Designing an antibody Fv against a bacterial Activator of Hsp90 ATPase homologue 1/2-like C-terminal domain-containing protein

The starting design is a pair of antibody variable domains, heavy and light, each numbered sequentially from its first residue.

Starting design: VH: QVQLVQSGAEVKKPGASVKVSCKASGYTFTDFAMHWVRQAPGQGLEWIGKISPYSGYTHFNQKFEDRATLTVDRSTSTVYMELSSLRSEDTAVYYCAKQNWFYIAYWGQGTTVTVSS VL: DIQMTQSPSSLSASVGDRVTITCRTSGNINFPLAWYQQKPGKAPKLLIYNDDRLADAVPSRFSGSGSGTDYTLTISSLQPEDFATYYCQHNYRIPSTFGGGTKVEIK

Target: MNDLSVVVSRTFSAPRTKVFEAWLDPQVLALFMQPCEGGPPATVTNNPVEGGDFEIIMRADDREIPHRGVYREINRHSRLAFTWESPFSLPDSVVTLDFKDVEGGTELTLTHVKFPSEESRDGHEGGWKGILAALMPVLAESKAA

Here is the predicted structure of the unmutated complex.
């Protein structure tokens, strides 16, 4: 259905600035852009300006899955929007990240719109939940893990 | 439409090995991971490991890593689970199960393995 | 390893009752959780995936909810065919783990 969407939220114990900048730094992106633990880090290249493009090659077991898009909005520390194209999504699907101060950290809300099917929407929902979970330790400053 | 058909029940002595087969149909075999899960009598579900039928790449629960082997035969769309050095506590029903995205969607009928002296 | 703690381990209820089963994870994760129903002598059957989505042909009296560390399976009006054991599962990390199960008995 053309109105299919994903909305996922997570609270991080980190300031908005740190949470936001993780989504633009290719070295940091490579660490958390994997929806399940057990694969190698992603390969990321990007030009993090409005109209700039990016490519994120995620690795699942023995497969490489390219993701690419264009930054549509970079409202520093509050909102990031970009297109999201992969073999499993529409080339003009849009991801929007909203960053809000909350007690003890930052609430990130991810919205992804335009899916070709419920199966694609459900798969992306699972994937984004996994990516946000992977971001937790990346934002933590402890090396104890 | 998706079907996972497992081999029949096995009775083994301690120290032996068992090899259970799981024949898949109704989907593109190489696109989805195959999991193995067991259930001892009166007990819960215990994850053993998974295999990519595409490449044969495997992951295991550390508990089984030294004794379990997972393999595939792509020409017959069949996954095999072998467990060696059997003990009485390995008595269980063994299931193969097909992954869909991030969850197990379909289960085989189960194979009872009994280990007794 | 992520520990999955289900409660209660068993319960008895009457037809028509609302039944709630919880699953608690050992860390604050926001990862897709699945629920399975297993009837005696049968393989598990998928009920809920992605925390709250019903699998095909699952009656609407079943629902899932939760996030972070606390997840819930609810049966809004228990039916005789709902006698079974229920399991939660994550498949985020190796090893994938199941909850200990909740046996639901009909009075």
């Amino acid at each position: 259905m053309n109105d299919l969407s994903v909305v996922v939220s997570r609270t991080f114990s980190a300031p908005r600035t740190k949470v936001f900048e993780a989504w633009l730094d290719p070295q940091v992106l490579a660490l958390f852009m994997q929806p399940c633990e057990g694969g190698p880090p992603a390969t990321v290249t990007n030009n993090p300006v409005e109209g700039g493009d990016f490519e994120i090659i995620m690795r699942a077991d023995d497969r490489e899955i390219p993701h690419r898009g264009v930054y549509r909005e970079i409202n520093r520390h509050s909102r990031l929007a970009f297109t999201w194209e992969s073999p499993f999504s529409l080339p003009d699907s849009v991801v929007t990240l909203d960053f809000k101060d909350v007690e003890g950290g930052t609430e990130l809300t991810l919205t992804h719109v335009k899916f070709p099917s419920e199966e694609s929407r459900d798969g992306h929902e699972g994937g984004w939940k996994g990516i946000l979970a992977a971001l937790m330790p990346v934002l933590a400053e402890s090396k104890a893990a | 439409q998706v079907q996972l058909v497992q081999s029949g029940a096995e009775v083994k002595k301690p120290g032996a090995s068992v090899k259970v087969s799981c024949k898949a149909s109704g989907y593109t075999f190489t696109d989805f991971a195959m999991h193995w899960v067991r259930q001892a009598p009166g007990q819960g579900l215990e994850w053993i490991g998974k295999i990519s039928p595409y490449s044969g790449y495997t992951h295991f629960n550390q508990k089984f890593e030294d004794r379990a082997t997972l393999t595939v035969d792509r020409s017959t769309s069949t996954v095999y689970m072998e467990l060696s050095s059997l003990r009485s506590e390995d008595t269980a029903v063994y299931y193969c199960a097909k992954q869909n995205w991030f969850y197990i969607a379909y289960w085989g009928q189960g194979t009872t393995v009994t280990v007794s002296s | 390893d992520i520990q999955m703690t289900q409660s209660p381990s068993s319960l008895s209820a009457s037809v028509g009752d609302r039944v709630t089963i919880t699953c608690r994870t050992s860390g604050n994760i926001n990862f897709p959780l699945a629920w399975y129903q297993q009837k005696p002598g049968k393989a598990p059957k998928l009920l809920i995936y992605n925390d709250d989505r019903l699998a095909d042909a699952v009656p609407s009296r079943f629902s899932g909810s939760g996030s972070g560390t606390d997840y819930t399976l609810t049966i809004s009006s228990l039916q005789p065919e709902d006698f079974a054991t229920y399991y939660c599962q994550h498949n985020y990390r190796i090893p994938s783990t199941f909850g200990g199960g909740t046996k639901v008995e009909i009075k």

Heavy CDR-H1 and CDR-H2 lie against target D61, D62 and R63, while CDR-H3 packs on target P35, C36 and the helix around G126. The light chain meets that helix too and reaches target R10 and E37. Every structure and binding outcome here comes from computation, not measurement. Each candidate is compared with the parent sequence, the best design up to that point.

Candidate 1. What happens with N to H at light position 28 and F to E at light position 31? Result: Computed binding goes down. In the parent, light N28 makes a backbone hydrogen bond to target R10, and light F31 packs against target C36 and G130. The candidate cannot be placed reliably. A carboxylate may suit that uncharged patch poorly, but the two effects cannot be separated.

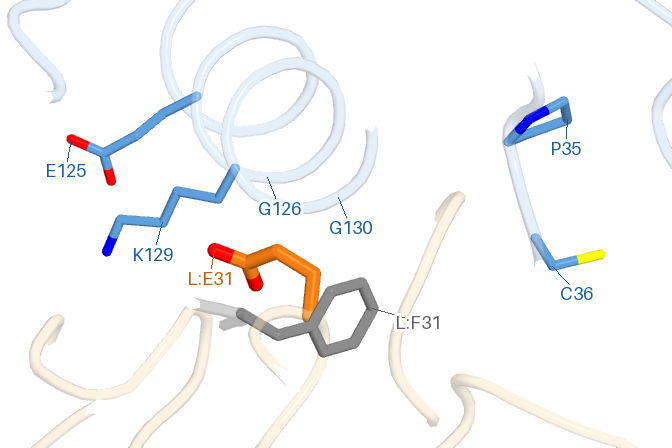
Light F to E at position 31 near target C36 and G130, with the old side chain gray, the new one orange and target residues blue. Each close-up shows one of several predicted models, with close polar atoms joined by dashes; the discussion ignores those that don't recur across predictions.

Candidate 2. How does F to R at light position 31 fare alone? Result: It is predicted to weaken binding. The binding mode is again uncertain. Arginine trades the ring for a flexible, charged chain near target K129, and the two candidates together suggest that this site prefers a nonpolar surface.

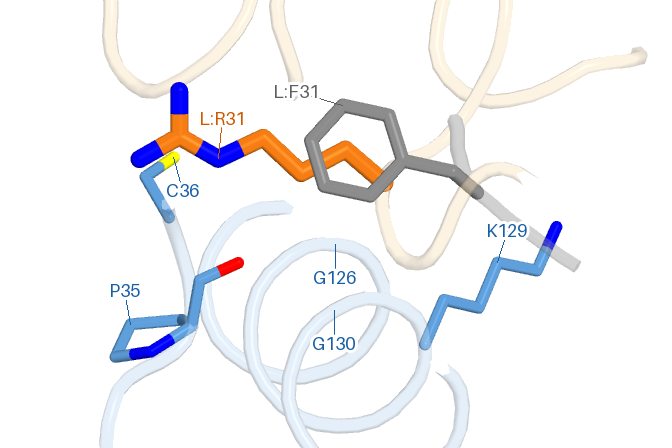
Light F to R at position 31, overlaid on the parent's pose near target C36, K129 and G130.

Candidate 3. What does R to E at light position 93 do? Result: Predicted binding is reduced. Light R93 packs against target E37 and forms a salt bridge with it. No dependable structure emerges for the candidate, but reversing the charge plausibly turns attraction into repulsion.

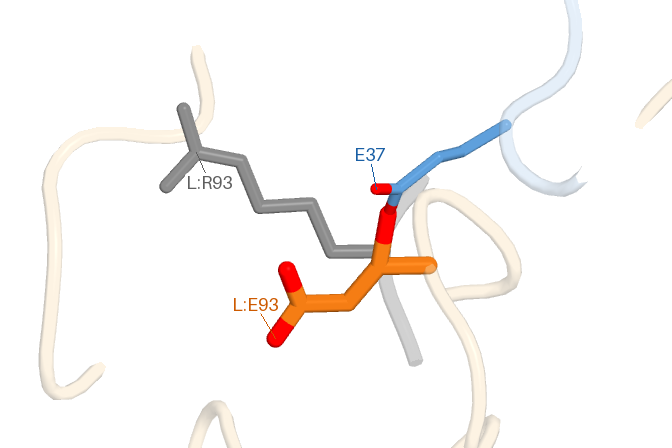
Light R to E at position 93 beside target E37.

Candidate 4. What follows from Y to K at heavy position 57? Result: Computed binding goes up. The tyrosine only grazes target D61, the lysine only grazes target D62, and heavy S55 loses its hydrogen bond to D62. These contacts do not explain the gain, though a positive charge near two aspartates may help. This candidate becomes the parent.

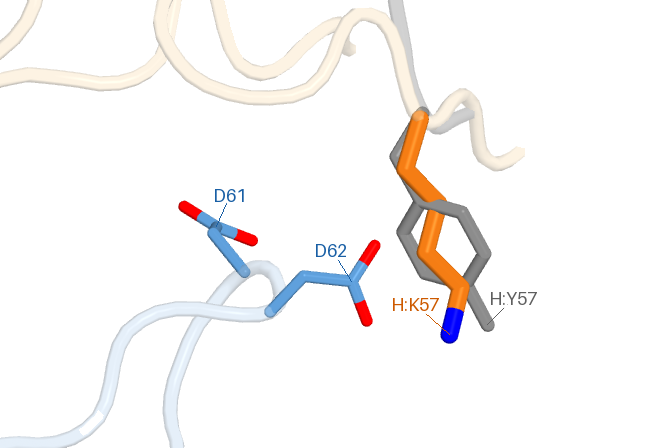
Heavy Y to K at position 57 near target D61 and D62.

Candidate 5. What about N to S at light position 30 with R to L at light position 53? Result: The pair is predicted to be strongly deleterious. Light N30 rests on target R10, while light R53 packs on target R121 and forms salt bridges with D122 and E125. The new pose is unresolved. Leucine cannot make those bridges, a likely cost, although the serine may also contribute.

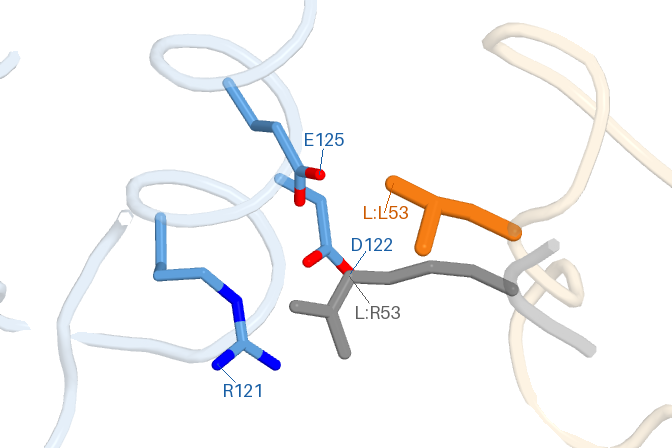
Light R to L at position 53 near target R121, D122 and E125.

Candidate 6. How do Y to K at heavy position 54 and S to Q at heavy position 55 affect the design? Result: Predicted binding is improved. Heavy Y54 packs on target R63, whereas K54 only brushes D62 and R63. Heavy Q55 keeps the serine's packing on target D62 and adds a backbone hydrogen bond to it. Heavy K50 gains a salt bridge with target D61 and light R53 gains packing on D122, while heavy T30 loses its backbone bond to R63. A better fit to the acidic loop may be the reason, with neither change isolated. Both are carried forward.

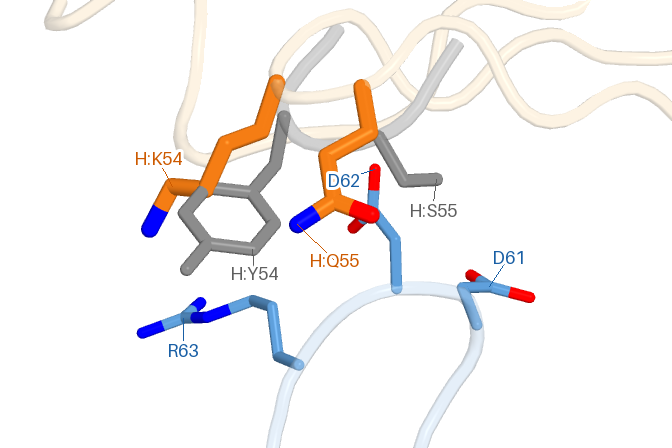
Heavy Y to K at position 54 and S to Q at position 55 beside target D61, D62 and R63.

Candidate 7. What comes of N to K at light position 28 and N to Y at light position 30? Result: This is expected to be a much weaker binder. In the parent, light N28 now just skims target R10 and M136, and light N30 packs on R10. The candidate has no trustworthy pose. Added positive charge or bulk beside the arginine could be responsible.

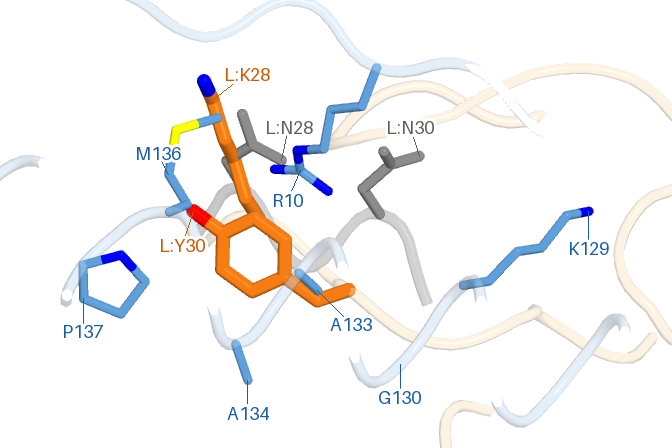
Light N to K at position 28 and N to Y at position 30, overlaid on the parent's pose near target R10, A133 and M136.

Candidate 8. What is the effect of N to V at light position 28 with Y to F at light position 92? Result: Computed binding drops sharply. Light N28 has little contact, while light Y92 packs on target C36 and E37 and bonds to E37 backbone to backbone. Phenylalanine could in principle keep all of these, so the parent's contacts leave the drop unexplained, and the candidate's placement is uncertain.

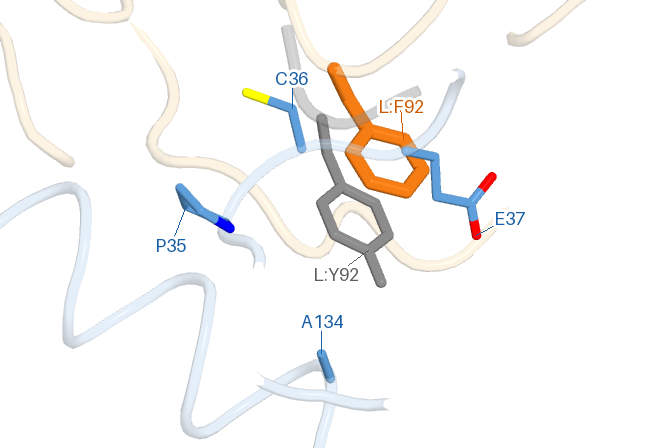
Light Y to F at position 92 near target P35, C36 and E37.

Candidate 9. How does the design respond to N to D at light position 30 and Y to I at light position 49? Result: The pair is predicted to strengthen binding greatly. Light D30 keeps the asparagine's packing on target R10 and adds a salt bridge and a backbone hydrogen bond. In the framework, light I49 gives up the tyrosine's hydrogen bond and most of its contact with target D122. Heavy S52 switches its hydrogen bond from target D61 to D62, heavy K54 settles on R63, and heavy K57 bonds to the G38 backbone, while light P32 leaves G126. The new charge pair is a plausible cause, but neither change is tested alone. Both enter the parent sequence.

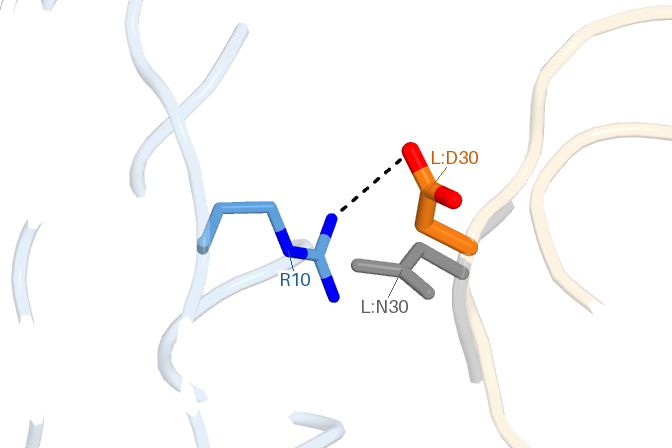
Light N to D at position 30 beside target R10.

Candidate 10. What does N to H at light position 50 do? Result: Predicted binding is greatly reduced. Light N50 hydrogen-bonds to target E125 and the D122 backbone, and makes a backbone bond to K129. The candidate yields no convincing pose. A bulkier ring probably cannot reproduce the small amide's fit against the helix.

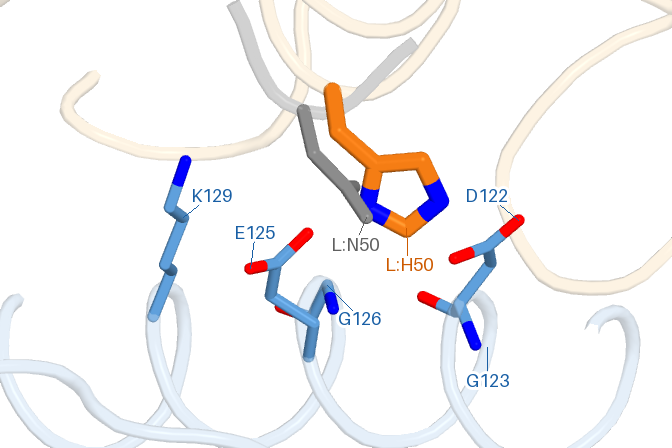
Light N to H at position 50 near target D122, E125 and K129.

Candidate 11. What happens with P to A at light position 32 and R to Y at light position 53? Result: Computed binding falls steeply. Light P32 packs on target K129, and light R53 bridges D122 and E125. The new arrangement is uncertain. As in candidate 5, losing those salt bridges may matter, but so may losing the proline's packing and rigidity.

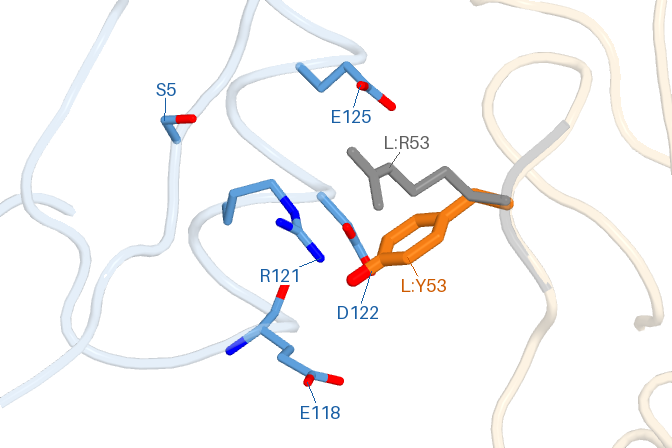
Light R to Y at position 53, overlaid on the parent's pose near target R121, D122 and E125.

Candidate 12. How does F to A at light position 31 fare? Result: It is expected to be a weaker binder. Light F31 now packs on target A133, which alanine scarcely reaches. Light Y92 and R93 gain contacts with target E37, and light P32 with G126, but heavy S52, K54 and K57 each lose one. With all three replacements faring worse, the large nonpolar ring appears useful.

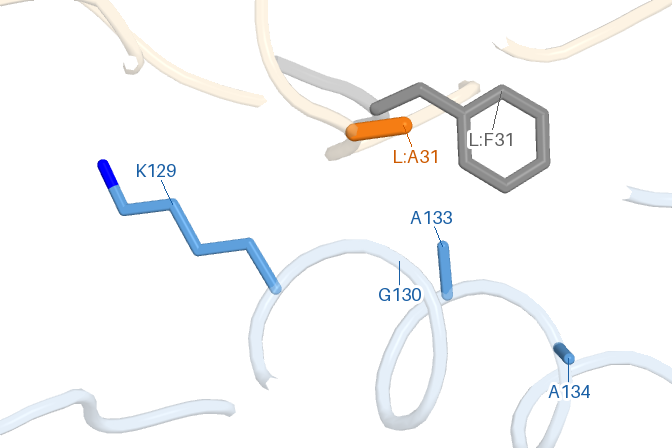
Light F to A at position 31 near target G130 and A133.

Candidate 13. What follows from F to L at heavy position 102? Result: The change is predicted to be deleterious. Heavy F102 covers target P35, C36, G126 and G127, and leucine keeps all but G127. Light Y92 gains packing, but heavy K57 and H59 lose their bonds to the target G38 backbone. Glycines leave the helix backbone exposed, and a flat ring probably covers it better.

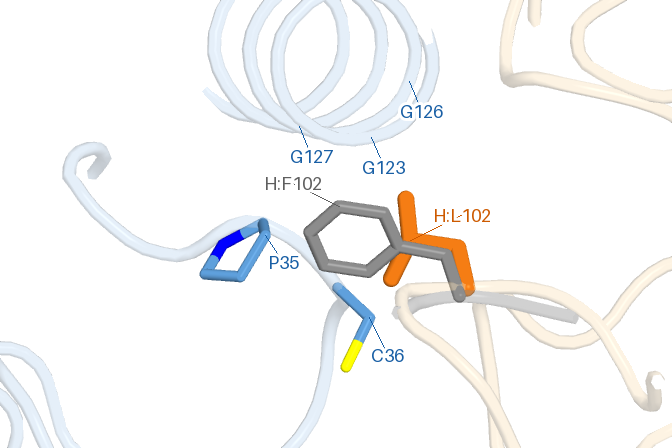
Heavy F to L at position 102 against target P35, C36, G126 and G127.

Candidate 14. What about D to V at heavy position 31 with D to G at light position 51? Result: Predicted binding is reduced. Heavy D31 makes a backbone hydrogen bond to target R63, which valine hardly contacts. Light G51 loses the aspartate's salt bridge with target K129, although light D52 takes it over, and heavy K54 and K57 lose packing on target R63 and D62. Removing acids beside basic target residues may be the cost, but neither change is isolated.

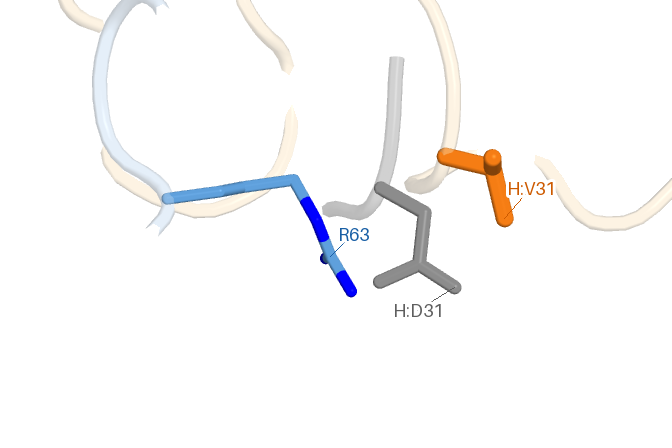
Heavy D to V at position 31 beside target R63.

The best design overall is candidate 9, predicted with a confident interface to bind far more strongly than the start. It carries heavy K54, Q55 and K57 and light D30 and I49.

Final design: VH: QVQLVQSGAEVKKPGASVKVSCKASGYTFTDFAMHWVRQAPGQGLEWIGKISPKQGKTHFNQKFEDRATLTVDRSTSTVYMELSSLRSEDTAVYYCAKQNWFYIAYWGQGTTVTVSS VL: DIQMTQSPSSLSASVGDRVTITCRTSGNIDFPLAWYQQKPGKAPKLLIINDDRLADAVPSRFSGSGSGTDYTLTISSLQPEDFATYYCQHNYRIPSTFGGGTKVEIK

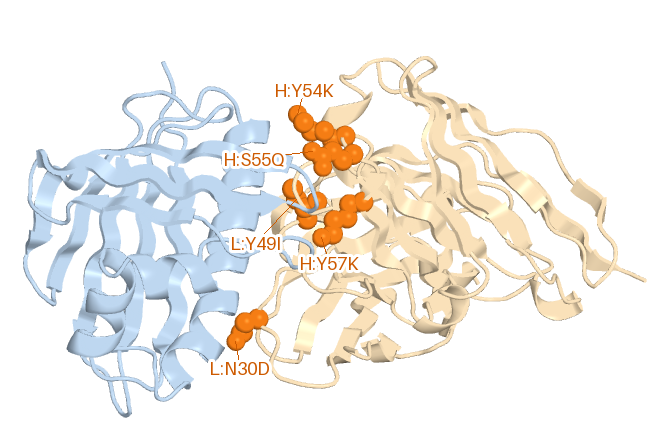
The final complex, with the target pale blue, the binder pale orange and side chains that differ from the start as orange spheres.

The predictions favor aromatic packing at the center of this site: heavy F102 over target P35, C36, G126 and G127, and light F31 on A133, with heavy W101 and light Y92 also packing in the final model. They favor the small amide of light N50 against the helix, light R93 near target E37, and lysines and polar groups in CDR-H2 facing target D61 and D62. On evidence from paired changes only, they also favor light D30 at target R10, light R53 at D122 and E125, heavy D31 at R63 and light D51 at K129. They argue against shrinking or charging light F31, shrinking heavy F102, enlarging light N50, placing an acid opposite target E37, or removing the charge at light position 53.